Biochemist: An aspartate sits in a loop beside a helix on our target, a DUF4406 domain-containing protein from Actinomycetes. How does the nanobody meet it?

The target is: MSRSSFYNSEGYPDPTAYMATRHLDHPLLTVLDKPVVYICSPYSGDIKTNVRLARSFSAVAVAKSTVPIAPHLVFPQFMDDEDPLDRELAMQMNHILLSRCDEIWVYQPRISAGMKQEITWAKDAGLPVRFFDIDFTEVTR

The starting nanobody is: DVQLQASGGGSVQAGGSLRLSCVASQNIYSMYQMGWYRQVPGSQRERVALIARRVAIYAGSVEGRFTISRDNAKNSIYLQMNNLKPEDSAVYYCRAELRGIYWGQGTQVTVSS

This is the structural model for those sequences.
């Protein structure tokens, strides 16, 4: 049995073919699954600094062999973070995405009200909660 | 175990430039994160720049003046320091993280008025 090909014949990633087959159950196929981790870090306030923070945290997650999901790097591209209705909808969408993740990774030096809500959701879902310091190094204990 | 060799320090007039280098004993592609810290006597070591993959983050005091980069083929990271100020004078340390935290020996940077 072979793994699903992530690359086409020219060596470029072909995520469409991979995504089409990832939900198929292959009991004889060993799949190297990386954890999908929800990146929990601030956004509001100093947006430029917080975006750089989220990008750095996500890059560290990649280096640690995970698949990071940072909704606050994505949803502001097409939703208005100044519109209270869009902010509430984005929190609902964050909750949905978090429910599909394997872990939540929390930037500990600054935990906003929105982040507290996300941590509560993760605990209620029984997801591992992991905390990271200002240098994106995991805080033990 | 990761060994780090930092170099490129020296003396320069304010407004000048220096380029620090840090060579790792292992493949840096696998490092979780690498970076530069600096310390003046009597103070805590402070973060200057960190890099993971293609993303860098900088201390506010150096942003716009310093650039961290990496060269996987040479197992090295660099710190290009432009428009240096006397307050940039410090011992600069290379840091790497891979299951543990590793430090290089320091390299002195001295910026005169």
């Amino acid at each position: 049995m072979s793994r699903s090909s992530f690359y086409n014949s020219e060596g470029y990633p072909d995520p469409t073919a991979y995504m089409a087959t990832r939900h198929l159950d292959h009991p004889l196929l060993t799949v190297l699954d990386k954890p999908v981790v929800y990146i929990c870090s601030p956004y509001s306030g100093d947006i430029k600094t917080n975006v750089r923070l989220a990008r750095s945290f996500s890059a560290v997650a990649v280096a640690k062999s995970t698949v990071p999901i940072a909704p606050h790097l994505v949803f502001p591209q097409f939703m208005d973070d100044e519109d209270p209705l869009d902010r509430e909808l984005a929190m609902q969408m964050n909750h949905i995405l978090l429910s599909r993740c394997d872990e939540i990774w929390v930037y500990q030096p600054r935990i906003s009200a929105g982040m507290k809500q996300e941590i509560t959701w993760a605990k209620d879902a029984g997801l591992p909660v992991r905390f990271f310091d200002i240098d994106f190094t995991e805080v033990t204990r | 175990d990761v060994q780090l060799q930092a170099s490129g320090g020296g003396s320069v007039q304010a407004g000048g430039s220096l380029r620090l280098s840090c060579v790792a004993s292992q493949n840096i592609y696998s490092m979780y994160q690498m970076g530069w810290y600096r310390q003046v006597p009597g103070s805590q070591r402070e973060r200057v720049a960190l890099i993971a993959r293609r993303v860098a983050i900088y201390a506010g005091s150096v942003e716009g003046r310093f650039t961290i980069s990496r060269d996987n083929a040479k197992n090295s990271i660099y710190l290009q320091m432009n428009n240096l100020k006397p307050e940039d004078s410090a011992v600069y340390y290379c840091r790497a993280e891979l299951r543990g935290i590793y430090w290089g020996q320091g390299t002195q940077v001295t910026v005169s008025s």

Structural biologist: All structures and outcomes here are computed, not measured. Numbering runs sequentially along each chain, without an antibody scheme. That aspartate, Asp135, takes a hydrogen bond from binder Tyr37 and a salt bridge from binder Arg47, both framework residues. CDR1 and CDR2 lie against the helix, while CDR3 reaches target Lys64 and Thr137.

Biochemist: What happens when the binder gets p.Tyr32Ser, p.Gln33Ile, p.Val55Ile and p.Glu97Tyr?

Structural biologist: Tyr32 rests on target Ala63 and Lys64, Gln33 on target Val60 and the Asp135 backbone, and Val55 on target Arg55, Ser56 and Ala59. Glu97 pairs with target Lys64 and Thr137. Together the changes are expected to reduce affinity. No reliable pose emerges, so the cause stays open.

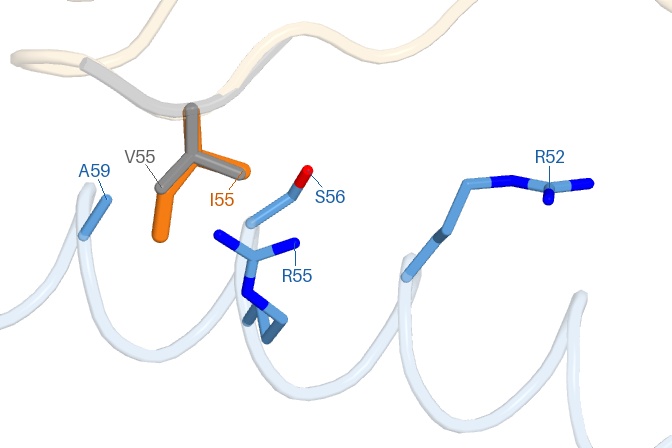
The change p.Val55Ile is overlaid on the earlier pose, old side chain gray and new orange, with target Arg55, Ser56 and Ala59 in blue. The close-ups each come from a single predicted structure, whose polar contacts are dashed; the text follows the consensus of the predictions, so the two can differ.

Biochemist: And p.Ile57His, in CDR2?

Structural biologist: Ile57 grazes target Leu53 and Ser56. Predicted affinity is about unchanged, so the start remains the working design. Histidine contacts and hydrogen-bonds to target Ser56, perhaps only repaying the cost of shedding water.

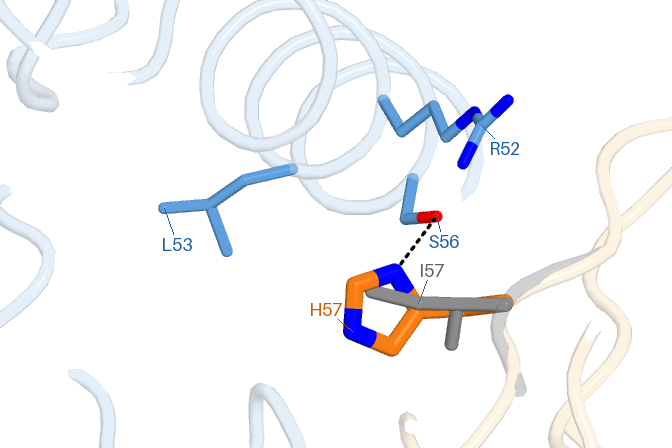
The change p.Ile57His is shown with target Arg52, Leu53 and Ser56.

Biochemist: What about p.Leu50His with p.Val55Asp?

Structural biologist: Leu50 lies against target Asp135, and Val55 against the helix. This CDR2 pair is expected to reduce affinity. There is no dependable pose, but burying polar groups at either position could be costly.

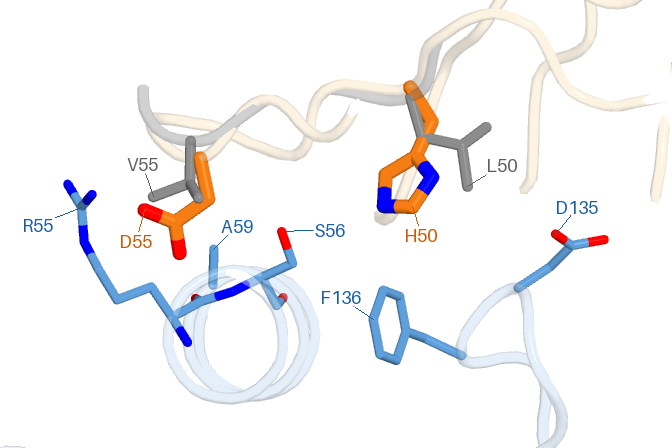
The changes p.Val55Asp and p.Leu50His are overlaid on the earlier pose near target Arg55, Ala59 and Asp135.

Biochemist: What does p.Gln33Ser do?

Structural biologist: Gln33, in CDR1, touches target Val60 and hydrogen-bonds to the Asp135 backbone. Serine is expected to enhance affinity greatly, and enters the working design. It only brushes those residues, but binder Leu50 now meets target Phe136, and binder Arg95 meets target Asp135. Binder Ala52 and Val55 lose target Val60 and Ala59, respectively. A smaller side chain may let the target loop settle closer.

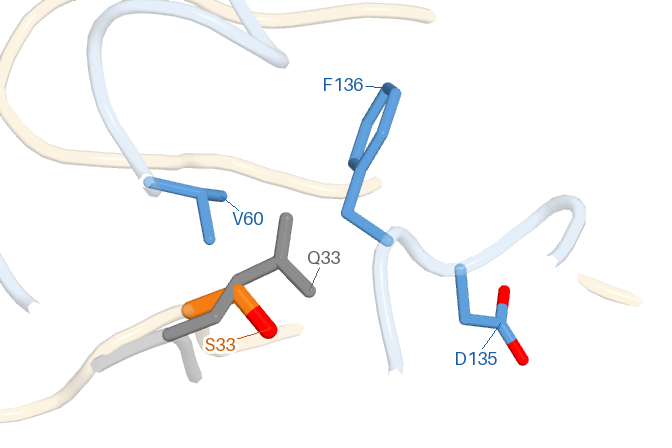
The change p.Gln33Ser appears with target Val60, Asp135 and Phe136.

Biochemist: And p.Glu97Tyr alone?

Structural biologist: Glu97, in CDR3, lies against target Thr137 and hydrogen-bonds to it. A sharp reduction in affinity is expected. The variant cannot be placed reliably; a bulky ring is probably a poor substitute for the carboxylate.

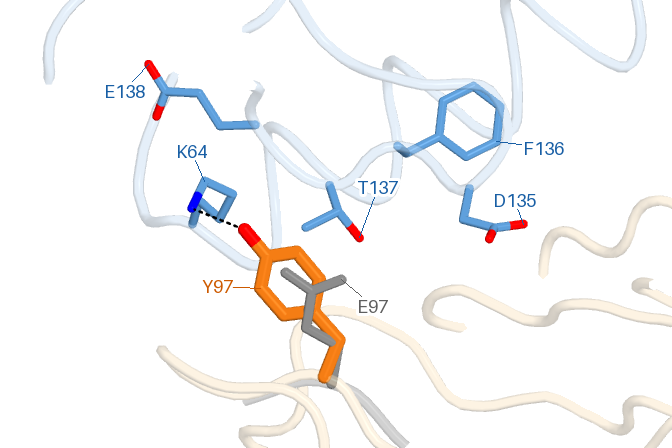
The change p.Glu97Tyr is drawn with target Lys64, Thr137 and Glu138.

Biochemist: How about p.Ser33Pro with p.Arg53Leu?

Structural biologist: Ser33 skims target Val60 and Asp135, while Arg53, in CDR2, covers target Ala59 and Val62. The pair is expected to reduce affinity substantially, and its pose is uncertain. Proline may disturb the backbone, though this variant doesn't separate the two changes.

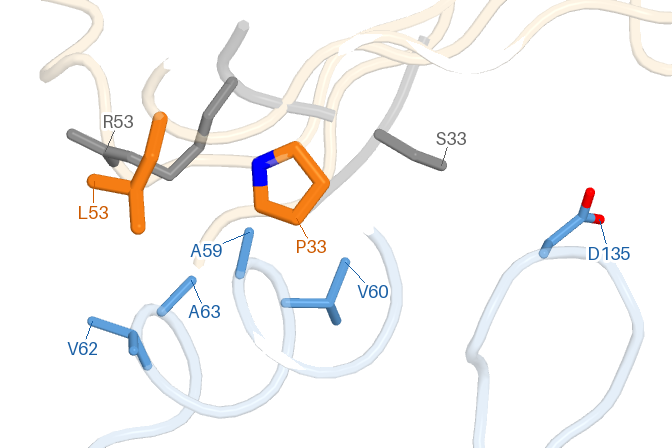
The changes p.Arg53Leu and p.Ser33Pro appear with target Ala59, Val60, Val62 and Asp135.

Biochemist: What of p.Tyr32Arg, p.Leu50Gly, p.Ile57Val and p.Ile101Ala?

Structural biologist: Tyr32 contacts target Ala63 and Lys64. Leu50 and Ile57 share target Phe136, Ile57 also reaches target Arg52, and Ile101 grazes target Thr137. Affinity is expected to fall steeply. Without a trustworthy pose, lost nonpolar packing and a positive charge near target Lys64 are only suspects.

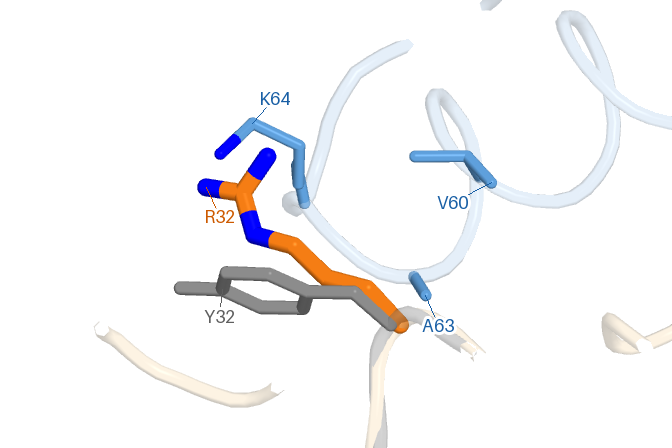
The change p.Tyr32Arg is overlaid on the earlier pose beside target Val60, Ala63 and Lys64.

Biochemist: And p.Tyr32Ser, p.Arg53Ser, p.Ile57Val and p.Arg95His?

Structural biologist: The first three positions line the target helix, and Arg95 touches target Asp135 and Thr137. This set is also expected to reduce affinity greatly. No clear pose results; shortening all four side chains plausibly removes too much contact surface.

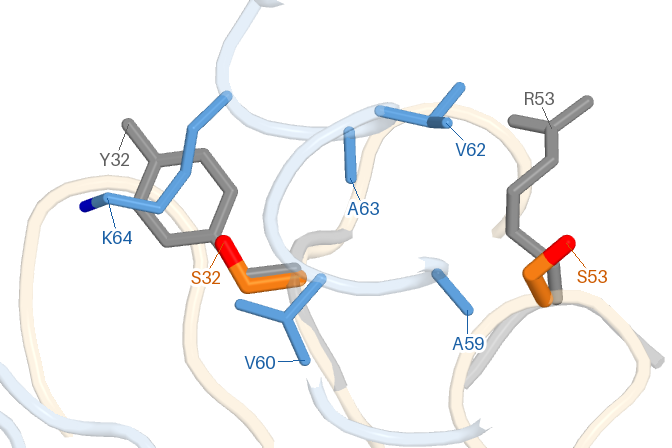
The changes p.Tyr32Ser and p.Arg53Ser are overlaid on the earlier pose by target Ala59, Val62, Ala63 and Lys64.

Biochemist: What about p.Arg95Leu by itself?

Structural biologist: Arg95, in CDR3, leans on target Asp135 and hydrogen-bonds to target Thr137. Leucine is expected to reduce affinity severely. Its placement is unresolved, but its side chain offers neither a hydrogen bond nor a positive charge beside the aspartate, which probably matters.

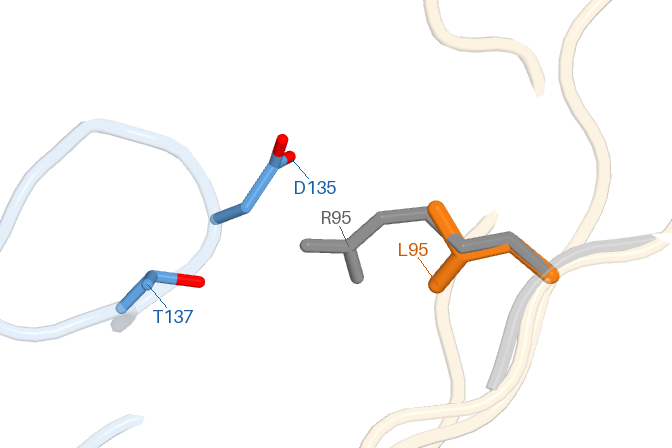
The change p.Arg95Leu is overlaid on the earlier pose with target Asp135 and Thr137.

Biochemist: And p.Leu50Phe with p.Ile57Leu?

Structural biologist: Both old residues touch target Phe136, and Ile57 also meets target Arg52. The pair is expected to enhance affinity and joins the working design. Those contacts persist, while Phe50 adds target Asp135 and Leu57 adds target Ser56. The new shapes may fill the space around Phe136 better, though neither earns the credit alone.

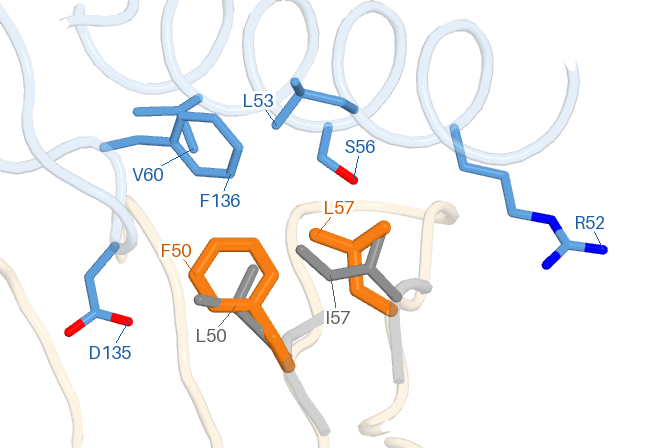
The changes p.Ile57Leu and p.Leu50Phe appear with target Arg52, Ser56, Asp135 and Phe136.

Biochemist: What comes of p.Tyr29Ser, p.Arg53Leu, p.Ala56Pro and p.Leu98Gly?

Structural biologist: Only Arg53 has steady contacts, with target Ala59 and Val62. Enhanced affinity is expected, and all four carry forward. Binder Leu53 keeps both contacts and adds target Ala63, Pro56 brushes target Ser56, and Ser29 and Gly98 make no lasting contact.

Elsewhere, binder Ala52 regains target Val60, Val55 trades target Ser56 for Ala59, Phe50 leaves target Asp135, and binder Arg54 no longer sits near target Arg55. Better nonpolar coverage and less repulsion could both contribute. Leucine's presence here also suggests that proline at 33 is the problem in the earlier pair.

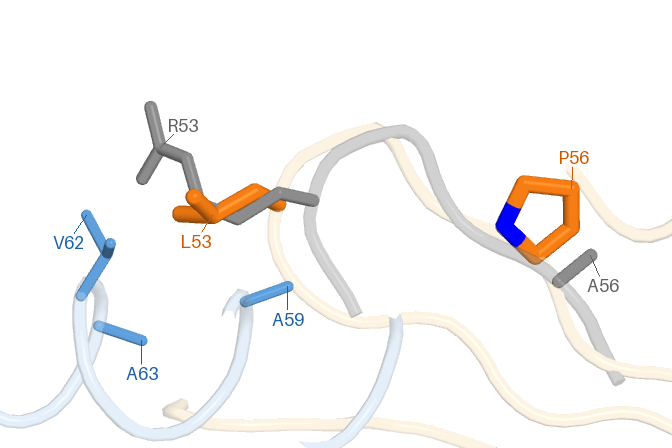
The changes p.Arg53Leu and p.Ala56Pro are shown with target Ala59, Val62 and Ala63.

Biochemist: What does p.Pro56Leu do?

Structural biologist: Pro56 has just a glancing contact with target Ser56. Replacing it is expected to reduce affinity, so proline stays. Leucine finds no steady partner. Binder Val55 regains target Ser56, but binder Ala52 and Leu53 lose target Val60 and Ala63, respectively. Proline may work indirectly, by shaping CDR2.

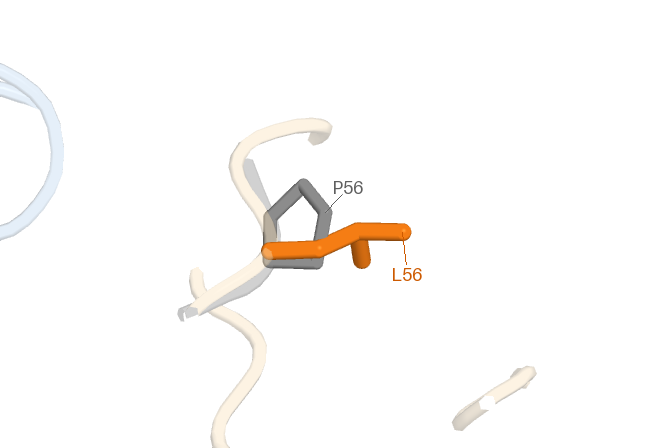
The change p.Pro56Leu is shown with no target residue close enough to draw.

Biochemist: And p.Leu57Tyr?

Structural biologist: Leu57 nestles among target Arg52, Ser56 and Phe136. Tyrosine is expected to reduce affinity sharply, and gives no convincing pose. It may be too long for this space, since the smaller histidine is tolerated in the starting design.

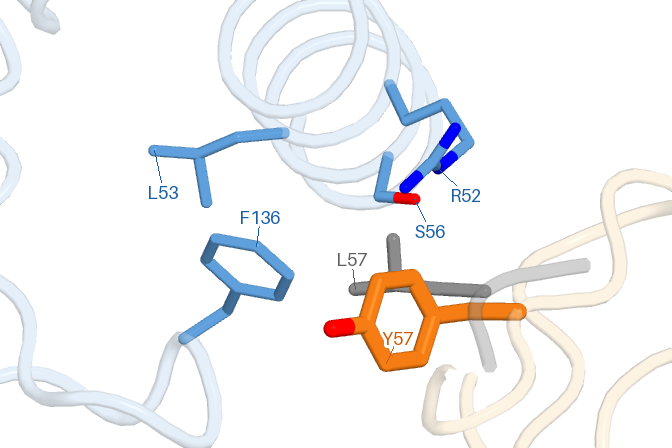
The change p.Leu57Tyr appears with target Arg52, Leu53, Ser56 and Phe136.

Biochemist: How about p.Tyr32Met with p.Phe50Met?

Structural biologist: Tyr32 covers target Ala63 and Lys64, and Phe50 now spans target Val60 and Phe136. A large reduction in affinity is expected. Met32 keeps both partners, Met50 keeps only Phe136, and binder Glu97 gains a salt bridge to target Lys64. These contacts hardly explain so large a loss; rigid rings may pack better than flexible methionines.

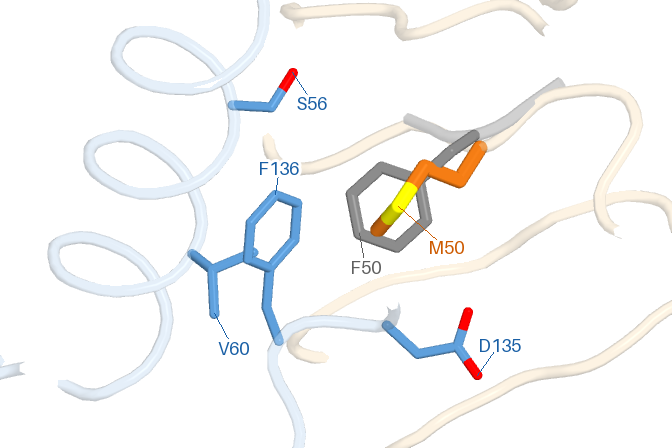
The change p.Phe50Met is drawn with target Val60, Asp135 and Phe136.

Biochemist: What about p.Ala52Asn, p.Leu53Tyr, p.Leu57Ile and p.Glu97Ile?

Structural biologist: Binder Ala52 and Leu53 cover the nonpolar patch around target Ala59, Leu57 bridges the helix and target Phe136, and Glu97 hydrogen-bonds to target Thr137. The variant is expected to reduce affinity greatly. Its pose is unsettled, so crowding at the helix and a lost hydrogen bond remain guesses.

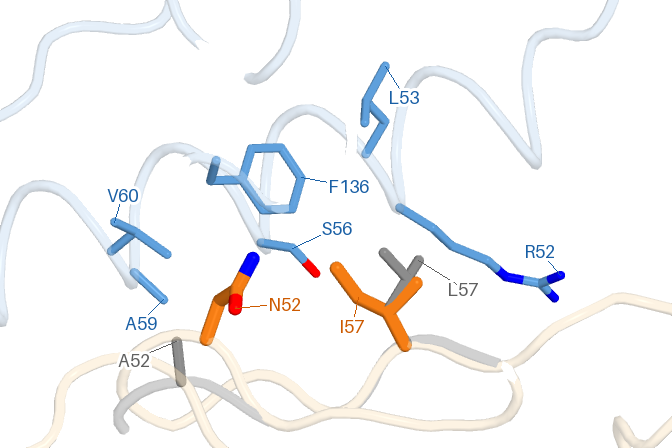
The changes p.Ala52Asn and p.Leu57Ile are overlaid on the earlier pose near target Arg52, Ala59, Val60 and Phe136.

Biochemist: Which design comes out best?

Structural biologist: The one carrying p.Tyr29Ser, p.Gln33Ser, p.Leu50Phe, p.Arg53Leu, p.Ala56Pro, p.Ile57Leu and p.Leu98Gly. Together these are expected to enhance affinity greatly over the start, and the interface is modelled with confidence.

Its sequence is: DVQLQASGGGSVQAGGSLRLSCVASQNISSMYSMGWYRQVPGSQRERVAFIALRVPLYAGSVEGRFTISRDNAKNSIYLQMNNLKPEDSAVYYCRAEGRGIYWGQGTQVTVSS

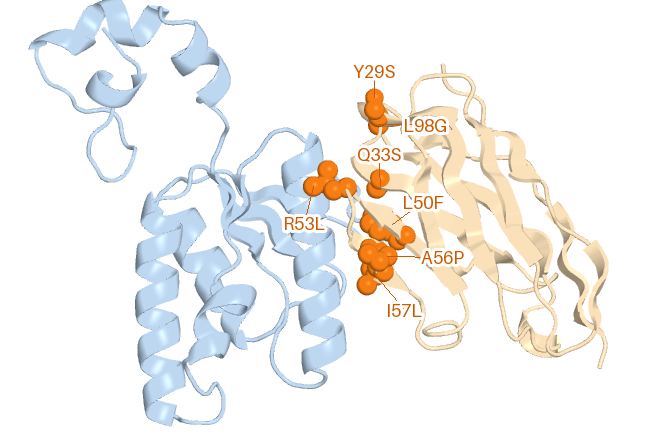
The whole final complex shows the target in pale blue and the binder in pale orange, with side chains that differ from the start as orange spheres.

Biochemist: So what does this target want from a binder?

Structural biologist: At its loop, the predictions favor polar partners: binder Tyr37, Arg47 and Arg95 around target Asp135, with Arg95 and Glu97 hydrogen-bonding to target Thr137. Binder Glu63 also pairs with target Arg52, though it, Tyr37 and Arg47 are never varied.

Across the helix and target Phe136, they favor fitted, largely nonpolar side chains: rings at binder positions 32 and 50, leucines at 53 and 57, and compact Ala52 and Val55. Much of that evidence comes from combined changes. Single changes support a small serine at binder position 33 and proline at 56, although both scarcely touch the target.

The predictions argue against hydrophobic replacements at binder positions 95 and 97, tyrosine at 57, giving up both rings, and making 50 and 55 polar together.